Mutational analysis of a nanobody designed against an ABM domain-containing protein

The nanobody covered an alanine-rich helical surface on an ABM domain-containing protein from Actinomycetota and reached toward a neighboring loop. Alanine exposes only a methyl group, so such a surface offers shallow, nonpolar contact, bordered here by polar residues. All structures and effects on binding described here were inferred by computation, and none was observed in an experiment.

Target sequence: MTVVKINAITVPAGQGPELEARFAARFAQGCMGDVDGFLGYELLRPVAGDTRYFVYTRWESDAAFQAWRTDGREAAHCDSSSPQVGTGADLLEFEAIDLAASPAAAAEG

Starting nanobody sequence: QVQLQESGGGLVQAGGSLRLSCAASGSVSSILVITWYRQAPGKQREWVATMLPKDRALYASSVEGRFTLSRDNAKNTVYLQMNSLKPEDTAVYYCNLLQKGVDYWGQGTQVTVSS

Computed backbone of the complex, before any changes:
Amino acid sequence: MTVVKINAITVPAGQGPELEARFAARFAQGCMGDVDGFLGYELLRPVAGDTRYFVYTRWESDAAFQAWRTDGREAAHCDSSSPQVGTGADLLEFEAIDLAASPAAAAEG
Amino acid sequence: QVQLQESGGGLVQAGGSLRLSCAASGSVSSILVITWYRQAPGKQREWVATMLPKDRALYASSVEGRFTLSRDNAKNTVYLQMNSLKPEDTAVYYCNLLQKGVDYWGQGTQVTVSS
């Protein structure tokens, strides 16, 4: 089951552009392309409702994420671990429900 | 093994201009991601600007509109054109190359803006 892992980053006022530049630099290096079970990510800039930046990541399974988190993060070569941007982070974890595969949705069609 | 050399610093009057260079040598890939930082005495290092592939550039708000990045890929060099300089721009300017997850740093070049 596809899972979503969001790293919600608290960013001091005025430091958003630096955070965006750091993620753009990491993305340009292409580091996560090799990671087993990784399906991609986006950096979400807050507009309304929440003030934090979200690193929205998608994974084939929770096991793939946990393997990366425990062993693969340092081996990926592009873990720029110490950005001076951000004062804290919360990990938000979700299962992605495939609405097209729902038995109720299929019966209606 | 990668070496970075900054150059182009110096003393300039307020309102003046300087162009800094960051030249990369050694085992440099064809794609340069170069970031400029600056540090004034007694202050934390401050992000200035980042040059990304395809000539995309990002700037700190304090320098946007005054500083411009460009590159010469044949020389593996990124330039920081600094216009309308202010005394607040006085600092040692460092370039950083991010390559294959590794940060490489130059030794820095001093920029001094007199009033």
């Amino acid at each position: 089951m596809t899972v979503v892992k969001i790293n919600a980053i608290t960013v001091p006022a005025g430091q958003g552009p630096e955070l965006e530049a750091r993620f753009a630099a990491r993305f340009a290096q292409g580091c996560m392309g090799d990671v087993d079970g990784f399906l991609g990510y986006e950096l979400l800039r807050p507009v309304a409702g929440d003030t934090r930046y979200f690193v929205y990541t998608r994974w084939e399974s929770d096991a793939a994420f946990q393997a990366w988190r425990t062993d693969g993060r340092e081996a990926a070569h592009c873990d720029s671990s110490s950005p001076q941007v951000g004062t804290g982070a919360d990990l938000l974890e979700f299962e992605a429900i495939d609405l097209a595969a729902s038995p109720a949705a299929a019966a209606e069609g | 093994q990668v070496q970075l050399q900054e150059s182009g610093g110096g003393l300039v009057q307020a309102g003046g201009s300087l162009r800094l260079s960051c030249a990369a040598s050694g085992s440099v890939s064809s794609i340069l991601v170069i970031t400029w930082y600056r540090q004034a005495p007694g202050k934390q290092r401050e992000w200035v600007a980042t040059m990304l592939p395809k000539d995309r550039a990002l700037y700190a708000s304090s320098v946007e509109g005054r500083f411009t990045l460009s590159r010469d890929n044949a020389k593996n060099t990124v330039y920081l054109q600094m216009n309308s300089l202010k005394p607040e721009d006085t600092a040692v300017y460092y370039c950083n190359l991010l390559q294959k997850g590794v940060d490489y740093w130059g030794q820095g070049t001093q920029v001094t803006v007199s009033s």

Residues are numbered sequentially along each chain, not by an antibody scheme. The starting design used its framework and all three complementarity-determining regions (CDRs). Framework Trp47 lay against target Pro17, Glu18 and Ala21, while CDR1 and CDR2 covered target Ala21, Ala24, Ala25 and Ala28. CDR3 made backbone hydrogen bonds to target Gln29 and His77. Each variant was built on, and compared with, the best design so far, called the parent. All mutations were in the binder.

1. Leu52Ser changed a CDR2 residue that rested on target Ala24 and Ala25. The variant was predicted to bind much worse and was discarded. It could not be placed reliably on the target, so no new contacts could be assigned. Serine is small and polar, and it probably withdrew nonpolar cover from the alanines while introducing a hydroxyl that their methyl groups could not satisfy.

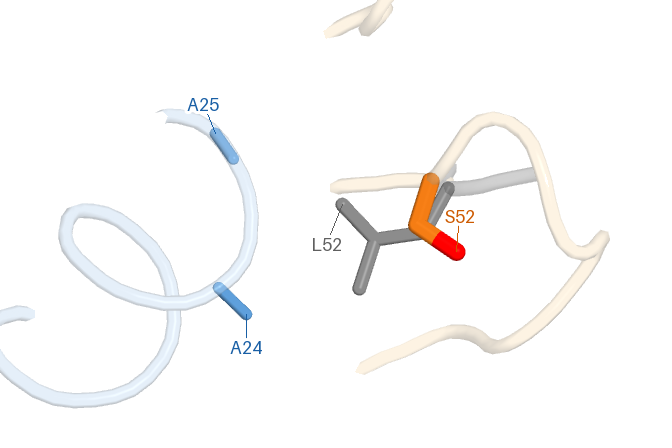
Leu52Ser is overlaid on the parent's pose, with the old side chain in gray, the new one in orange and target Ala24 and Ala25 in blue. These views use one predicted model apiece and draw its polar contacts as dashes; the text counts only contacts that most of the models share.

2. Leu52Met was combined with Gly101Arg. The leucine had contacted target Ala24 and Ala25, and the glycine, in CDR3, had shared a backbone-to-backbone hydrogen bond with target His77. The predicted effect was negative, and the parent was retained. Met52 still met both alanines, while Arg101 lay against target Cys31 and Cys78 and bonded to the Cys31 backbone instead of His77. The cost of ordering long, flexible side chains may have outweighed these contacts, although the effects of the mutations could not be separated.

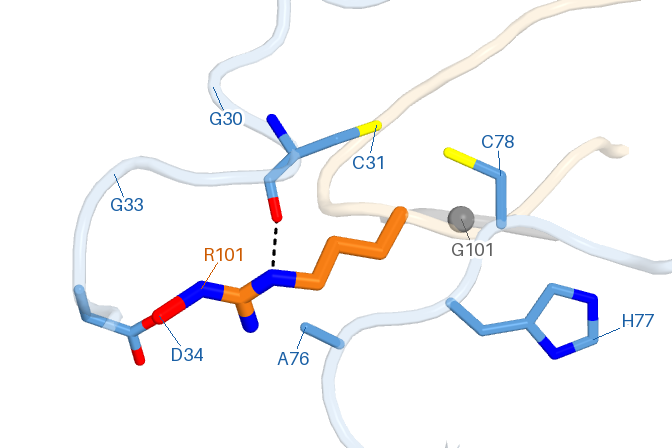
Gly101Arg is shown with nearby target residues, including Cys31, His77 and Cys78.

3. Val33Arg replaced a CDR1 residue that sat against target Ala25. This mutation was computed to be strongly unfavorable and was not kept. No dependable binding arrangement emerged. A long, charged side chain was probably hard to accommodate where a compact hydrocarbon had met the helix, since alanine offers nothing to compensate for burying a charge.

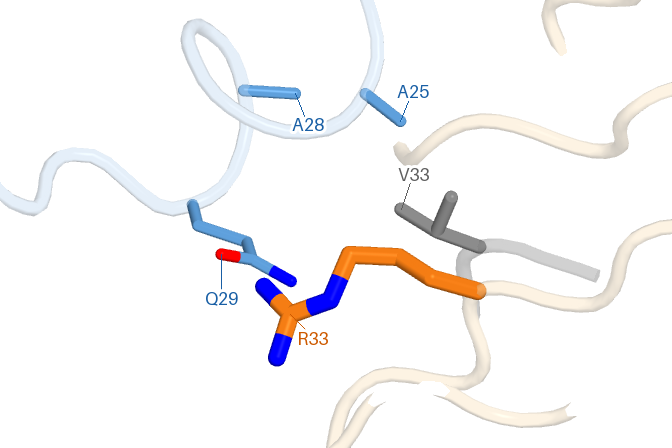
Val33Arg is shown beside target Ala25, Ala28 and Gln29.

4. Val102Ile altered a CDR3 residue that had no consistent contact with the target. Predicted binding was essentially unchanged, and the parent stayed in place. The isoleucine did not engage the target either, so its additional carbon apparently had nothing to act on.

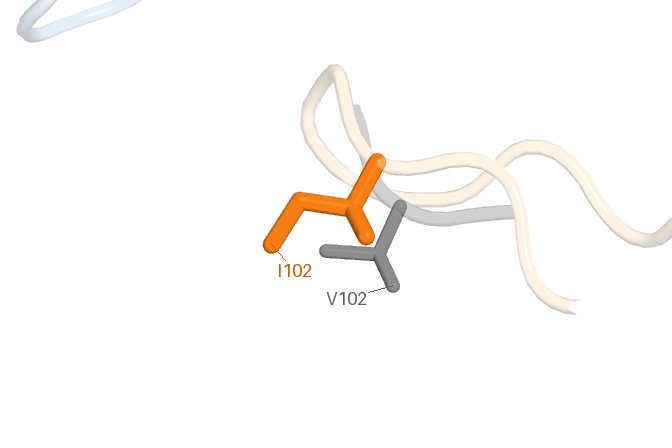
Val102Ile is shown with no target residue near enough to be drawn.

5. Leu52Phe and Gly101Asn placed an aromatic ring at the position facing target Ala24 and Ala25, and an amide at the position bonded to target His77. The modelled interface deteriorated, and neither mutation was carried forward. Phe52 reached target Ala21 as well as the original alanines. Asn101 hydrogen-bonded to target Arg26 and the backbones of His77 and Cys78, lay against Cys78 and Ser80, and bonded to Ser80 through its own backbone. Elsewhere, binder Ile31 met target Gln29 and binder Tyr37 engaged target Glu18. However, binder Leu98 lost its packing against target Ala25 and Gln29, and binder Lys100 lost its backbone bond to Gln29. These scattered changes suggested that the binder had shifted, acquiring new contacts at the expense of its overall fit.

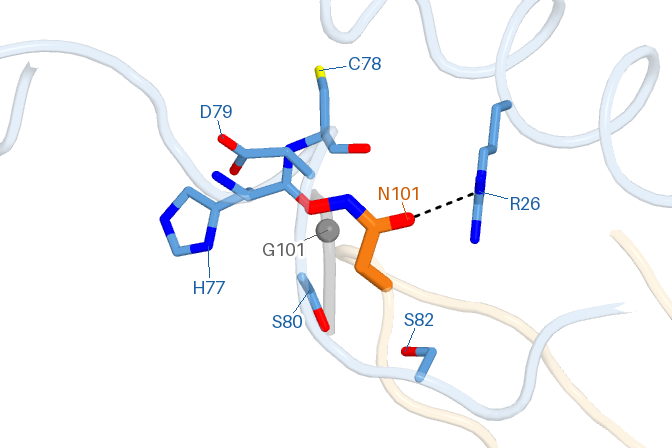
Gly101Asn is shown among target residues including Arg26, His77, Cys78 and Ser80.

6. Arg56Lys in CDR2 was paired with Val102Thr in CDR3. Neither original residue touched the target persistently. The predicted effect was neutral, so the parent was kept. The replacements also stayed clear of the target, which probably explained why these similarly shaped side chains mattered little.

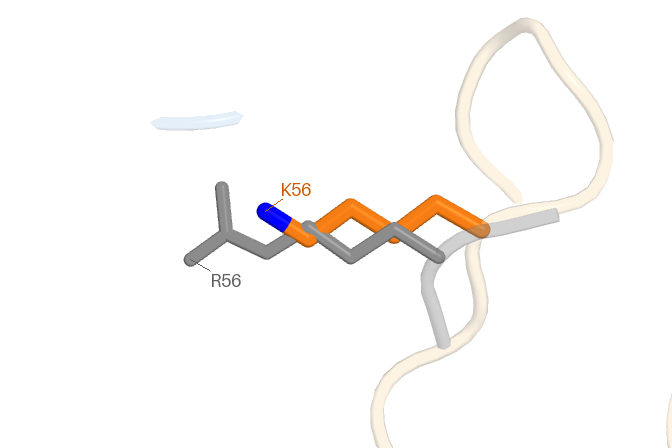
Arg56Lys is shown without target residues, none being within drawing range.

7. Leu52His and Gly101Ala changed the side chain covering target Ala24 and Ala25 and the glycine bonded to target His77. Together they were predicted to diminish binding sharply, and both were dropped. The variant had no well-defined position on the target. A polar imidazole may have suited the alanines poorly, as serine apparently had. Alanine at position 101 may also have restricted a backbone shape available to glycine, but neither cause was isolated.

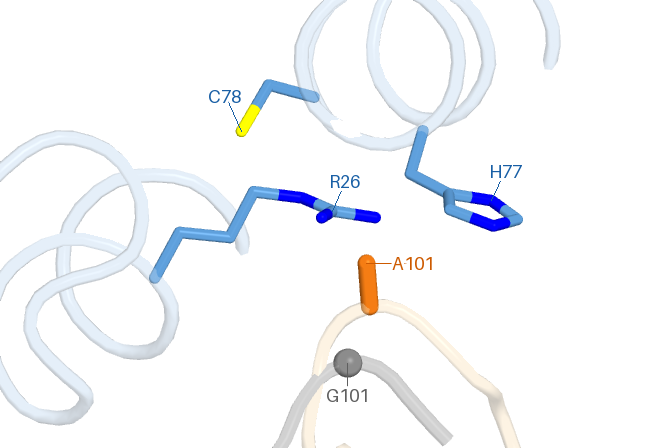
Gly101Ala is shown with target Arg26, His77 and Cys78.

8. Arg56Lys, at a position without lasting target contact, was combined with Leu98Tyr in CDR3. The leucine had lain against target Ala25 and Gln29 and bonded to Gln29 through its backbone. The variant was predicted to bind about as well as the parent and did not replace it. Tyr98 rested on target Ala25 and Arg26. Target Gln29 lost its bonds to the binder backbone at positions 98 and 100 but gained a bond to the backbone of binder Ile31. The gains and losses appeared to balance, suggesting that position 98 did not specifically require leucine.

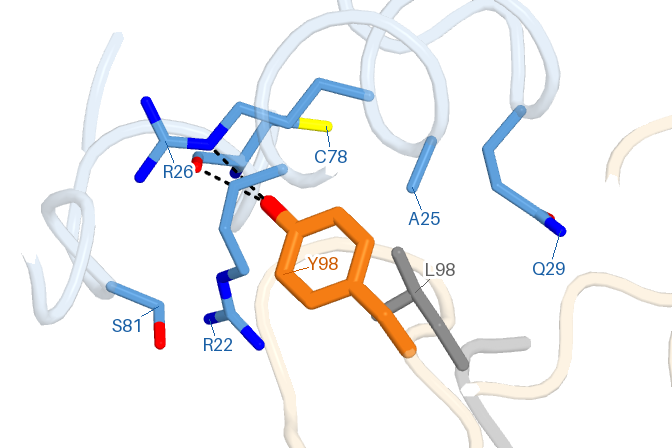
Leu98Tyr is shown with surrounding target residues, including Ala25, Arg26 and Gln29.

9. Val33Ile enlarged the residue against target Ala25, and Val102Ala shortened one that had no regular target partner. The modelled interface neither improved nor deteriorated appreciably, and the parent was retained. Ile33 preserved the contact with Ala25, and Ala102 only grazed target Asp79. The backbone bonds from binder Leu98 and Lys100 to target Gln29 disappeared without an evident net cost. Position 33 thus seemed to tolerate a slightly larger branched hydrocarbon, in contrast to arginine.

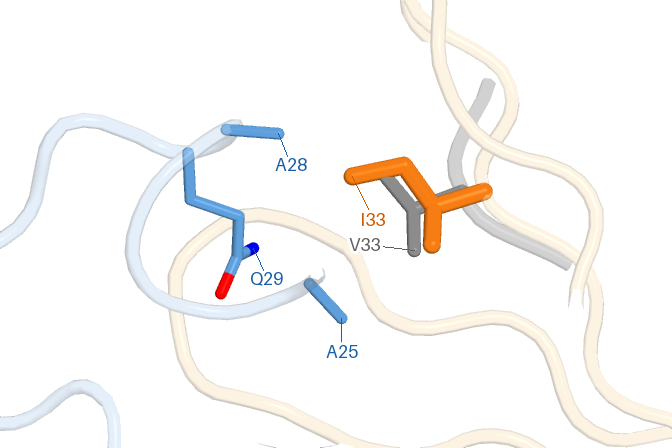
Val33Ile is shown next to target Ala25, Ala28 and Gln29.

10. Leu58Trp and Leu98Gln replaced a CDR2 leucine lying on target Ala21 and the CDR3 leucine lying on target Ala25 and Gln29. The pair was computed to be favorable, and this variant became the parent. Trp58 spanned target Ala21 and Ala24, whereas Gln98 made only glancing contact with target Gln29, Cys78, Asp79 and Ser80. Binder Asp103 now lay against target Ser81 and hydrogen-bonded to its backbone. Meanwhile, binder Trp47 lost contact with target Ala21, as did binder Pro53 with target Ala28. The broad indole plausibly covered the shallow helix face more fully, and glutamine may have suited the polar loop, but neither mutation could be credited alone.

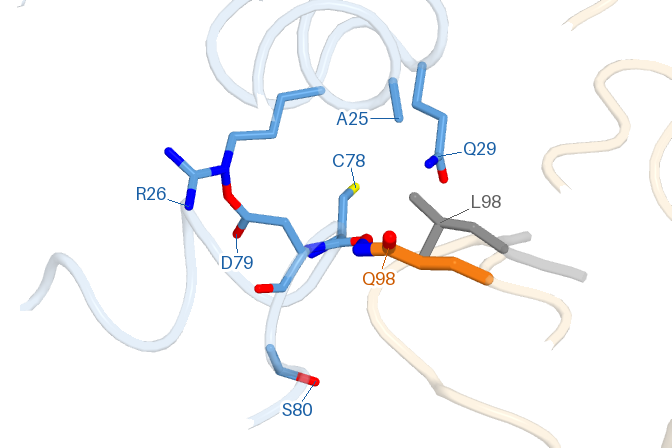
Leu98Gln is shown with target Ala25, Arg26, Gln29, Cys78, Asp79 and Ser80.

11. Leu52Val, made on the new parent, shortened the side chain against target Ala24 and Ala25. It was predicted to boost binding and was carried forward. Val52 itself contacted only Ala24, but binder Trp47 regained target Ala21, binder Pro53 regained target Ala28, and binder Trp58 formed a hydrogen bond to target Glu20. Binder Asp103 gave up its packing against target Ser81. A smaller residue that remained nonpolar probably let its neighbors settle more closely onto the helix. This reading also fitted the earlier variants at position 52, which had been polar, longer or bulkier.

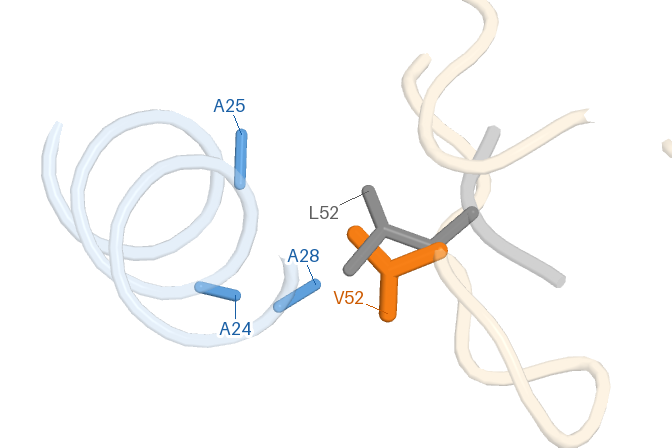
Leu52Val is shown alongside target Ala24, Ala25 and Ala28.

12. Val52Thr was introduced with Trp58Phe. The valine had touched target Ala24, and the tryptophan had covered target Glu20, Ala21 and Ala24 while hydrogen-bonding to Glu20. The predicted effect was strongly negative, and the parent stood. No reliable pose was obtained. Threonine resembles valine in shape but exchanges a methyl for a hydroxyl, and phenylalanine lacks both the breadth and the NH donor of the indole. Either change, or both, could have undermined the fit to the helix.

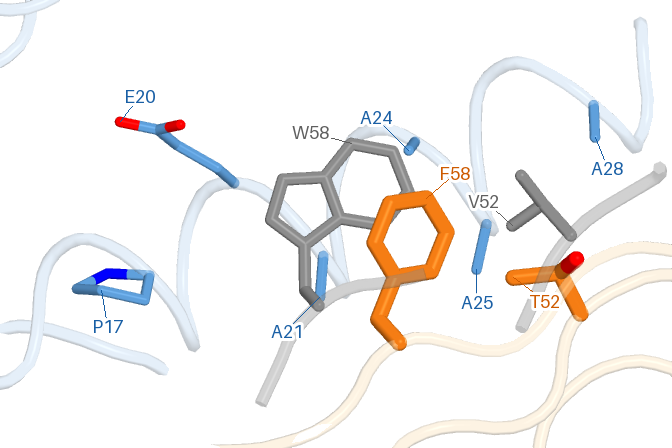
Val52Thr and Trp58Phe are shown with target residues including Glu20, Ala21, Ala24 and Ala25.

13. Leu32Tyr in CDR1 and Asp103Glu in CDR3 changed residues that, in the parent, only brushed target Gln29 and Asp79, respectively. The variant was predicted to bind better and became the parent. Tyr32 had no sustained target contact, while Glu103 hydrogen-bonded to target Ser81. The extra methylene of glutamate may have brought the carboxylate within better reach of the loop. This was the more visible explanation, but an indirect contribution from the tyrosine could not be excluded.

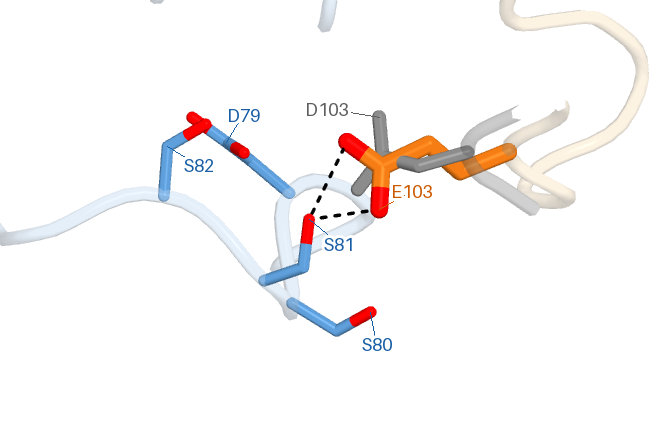
Asp103Glu is shown with target Asp79, Ser80, Ser81 and Ser82.

14. Ile31Asp put a negative charge at a CDR1 position in marginal contact with target Ala28. The mutation was computed to be roughly neutral and was not adopted. Asp31 formed no stable contact with the target. The position probably lay at the rim of the interface, where a charge could remain in water and little packing was at stake.

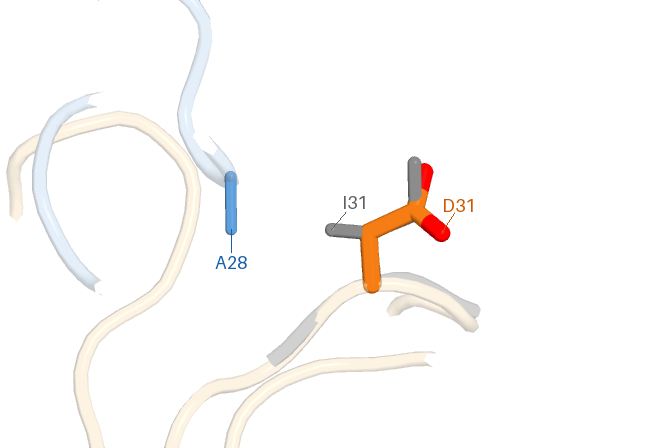
Ile31Asp is shown near target Ala28.

15. Thr50His was combined with Gly101Asp. The threonine, in CDR2, had rested on target Ala21, and the glycine backbone in this parent had bonded to target Gln29. The modelled interface deteriorated severely, and the variant was set aside. Its placement was too uncertain for contacts to be assigned. Histidine may have crowded the helix, and aspartate may have strained CDR3. As in the earlier variants at position 101, the accompanying mutation obscured the glycine's own contribution.

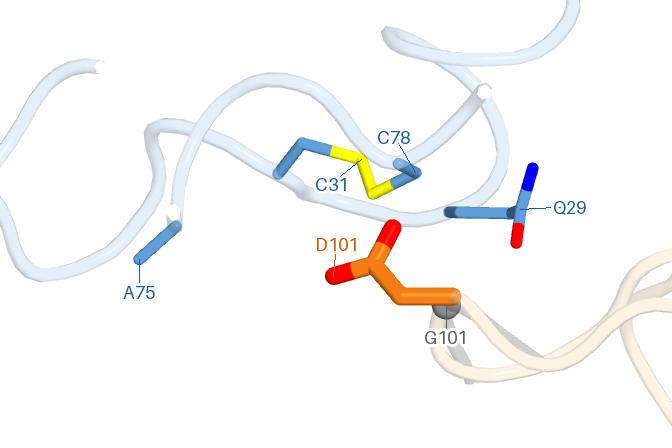
Gly101Asp is overlaid on the parent's pose, with target Gln29, Cys31, Ala75 and Cys78.

16. Val33Pro and Pro53Glu replaced residues lying against target Ala25 and Ala28, respectively. The combination was predicted to diminish binding and was not kept. Pro33 contacted target Ala25 and Gln29. Glu53 no longer engaged the target, and binder Val52 picked up the contact with Ala28. Exchanging a compact, rigid ring for a flexible, charged chain probably suited that alanine poorly, although the new proline at position 33 could also have disturbed the binder backbone.

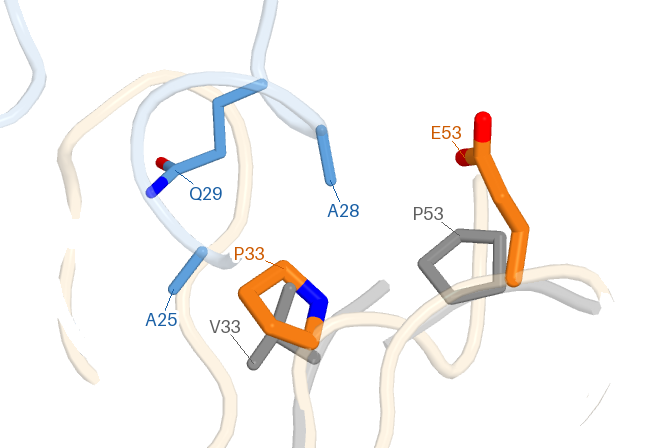
Val33Pro and Pro53Glu are shown with target Ala25, Ala28 and Gln29.

The best design overall was variant 13, which carried Leu32Tyr, Leu52Val, Leu58Trp, Leu98Gln and Asp103Glu. It was predicted to bind much better than the starting nanobody, and its interface was modelled with confidence.

Final nanobody sequence: QVQLQESGGGLVQAGGSLRLSCAASGSVSSIYVITWYRQAPGKQREWVATMVPKDRAWYASSVEGRFTLSRDNAKNTVYLQMNSLKPEDTAVYYCNLQQKGVEYWGQGTQVTVSS

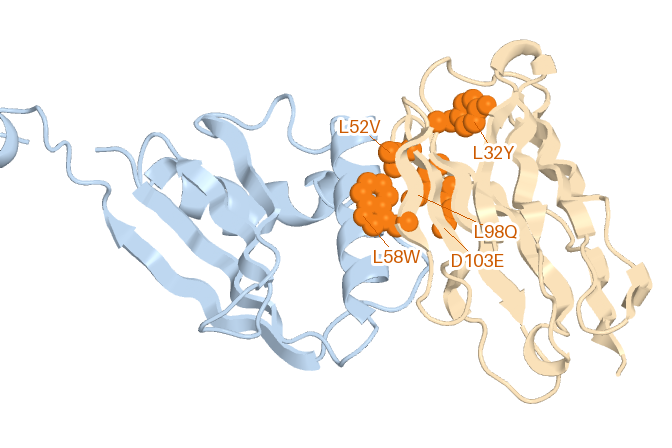
The whole final complex is shown with the target in pale blue, the binder in pale orange and the side chains that differ from the start as orange spheres.

Against this target, the predictions favored close, largely nonpolar coverage of the helix. Compact binder side chains met the target alanines: Thr50 on Ala21, Val52 on Ala24, Val33 on Ala25 and Pro53 on Ala28. Broad aromatic rings completed the patch, with binder Trp47 over target Pro17, Glu18 and Ala21, and binder Trp58 over target Glu20, Ala21 and Ala24. Hydrogen bonds lined the margins, linking binder Trp58 to target Glu20, the binder Gly101 backbone to target Gln29, and binder Glu103 and Tyr37 to target Ser81 and Ser82, respectively.

The clearest predicted preferences were for a small, branched hydrocarbon at binder position 52, and against serine there or arginine at position 33. Paired mutations also argued, less conclusively, against other polar or larger residues at 52, histidine at 50, phenylalanine at 58, proline at 33, glutamate at 53 and replacement of Gly101. Positions 31, 56 and 102 tolerated the changes tried, and position 98 accepted quite different side chains. Overall, the predictions favored side chains that let the whole binding face sit snugly on the helix over those that merely added contacts of their own.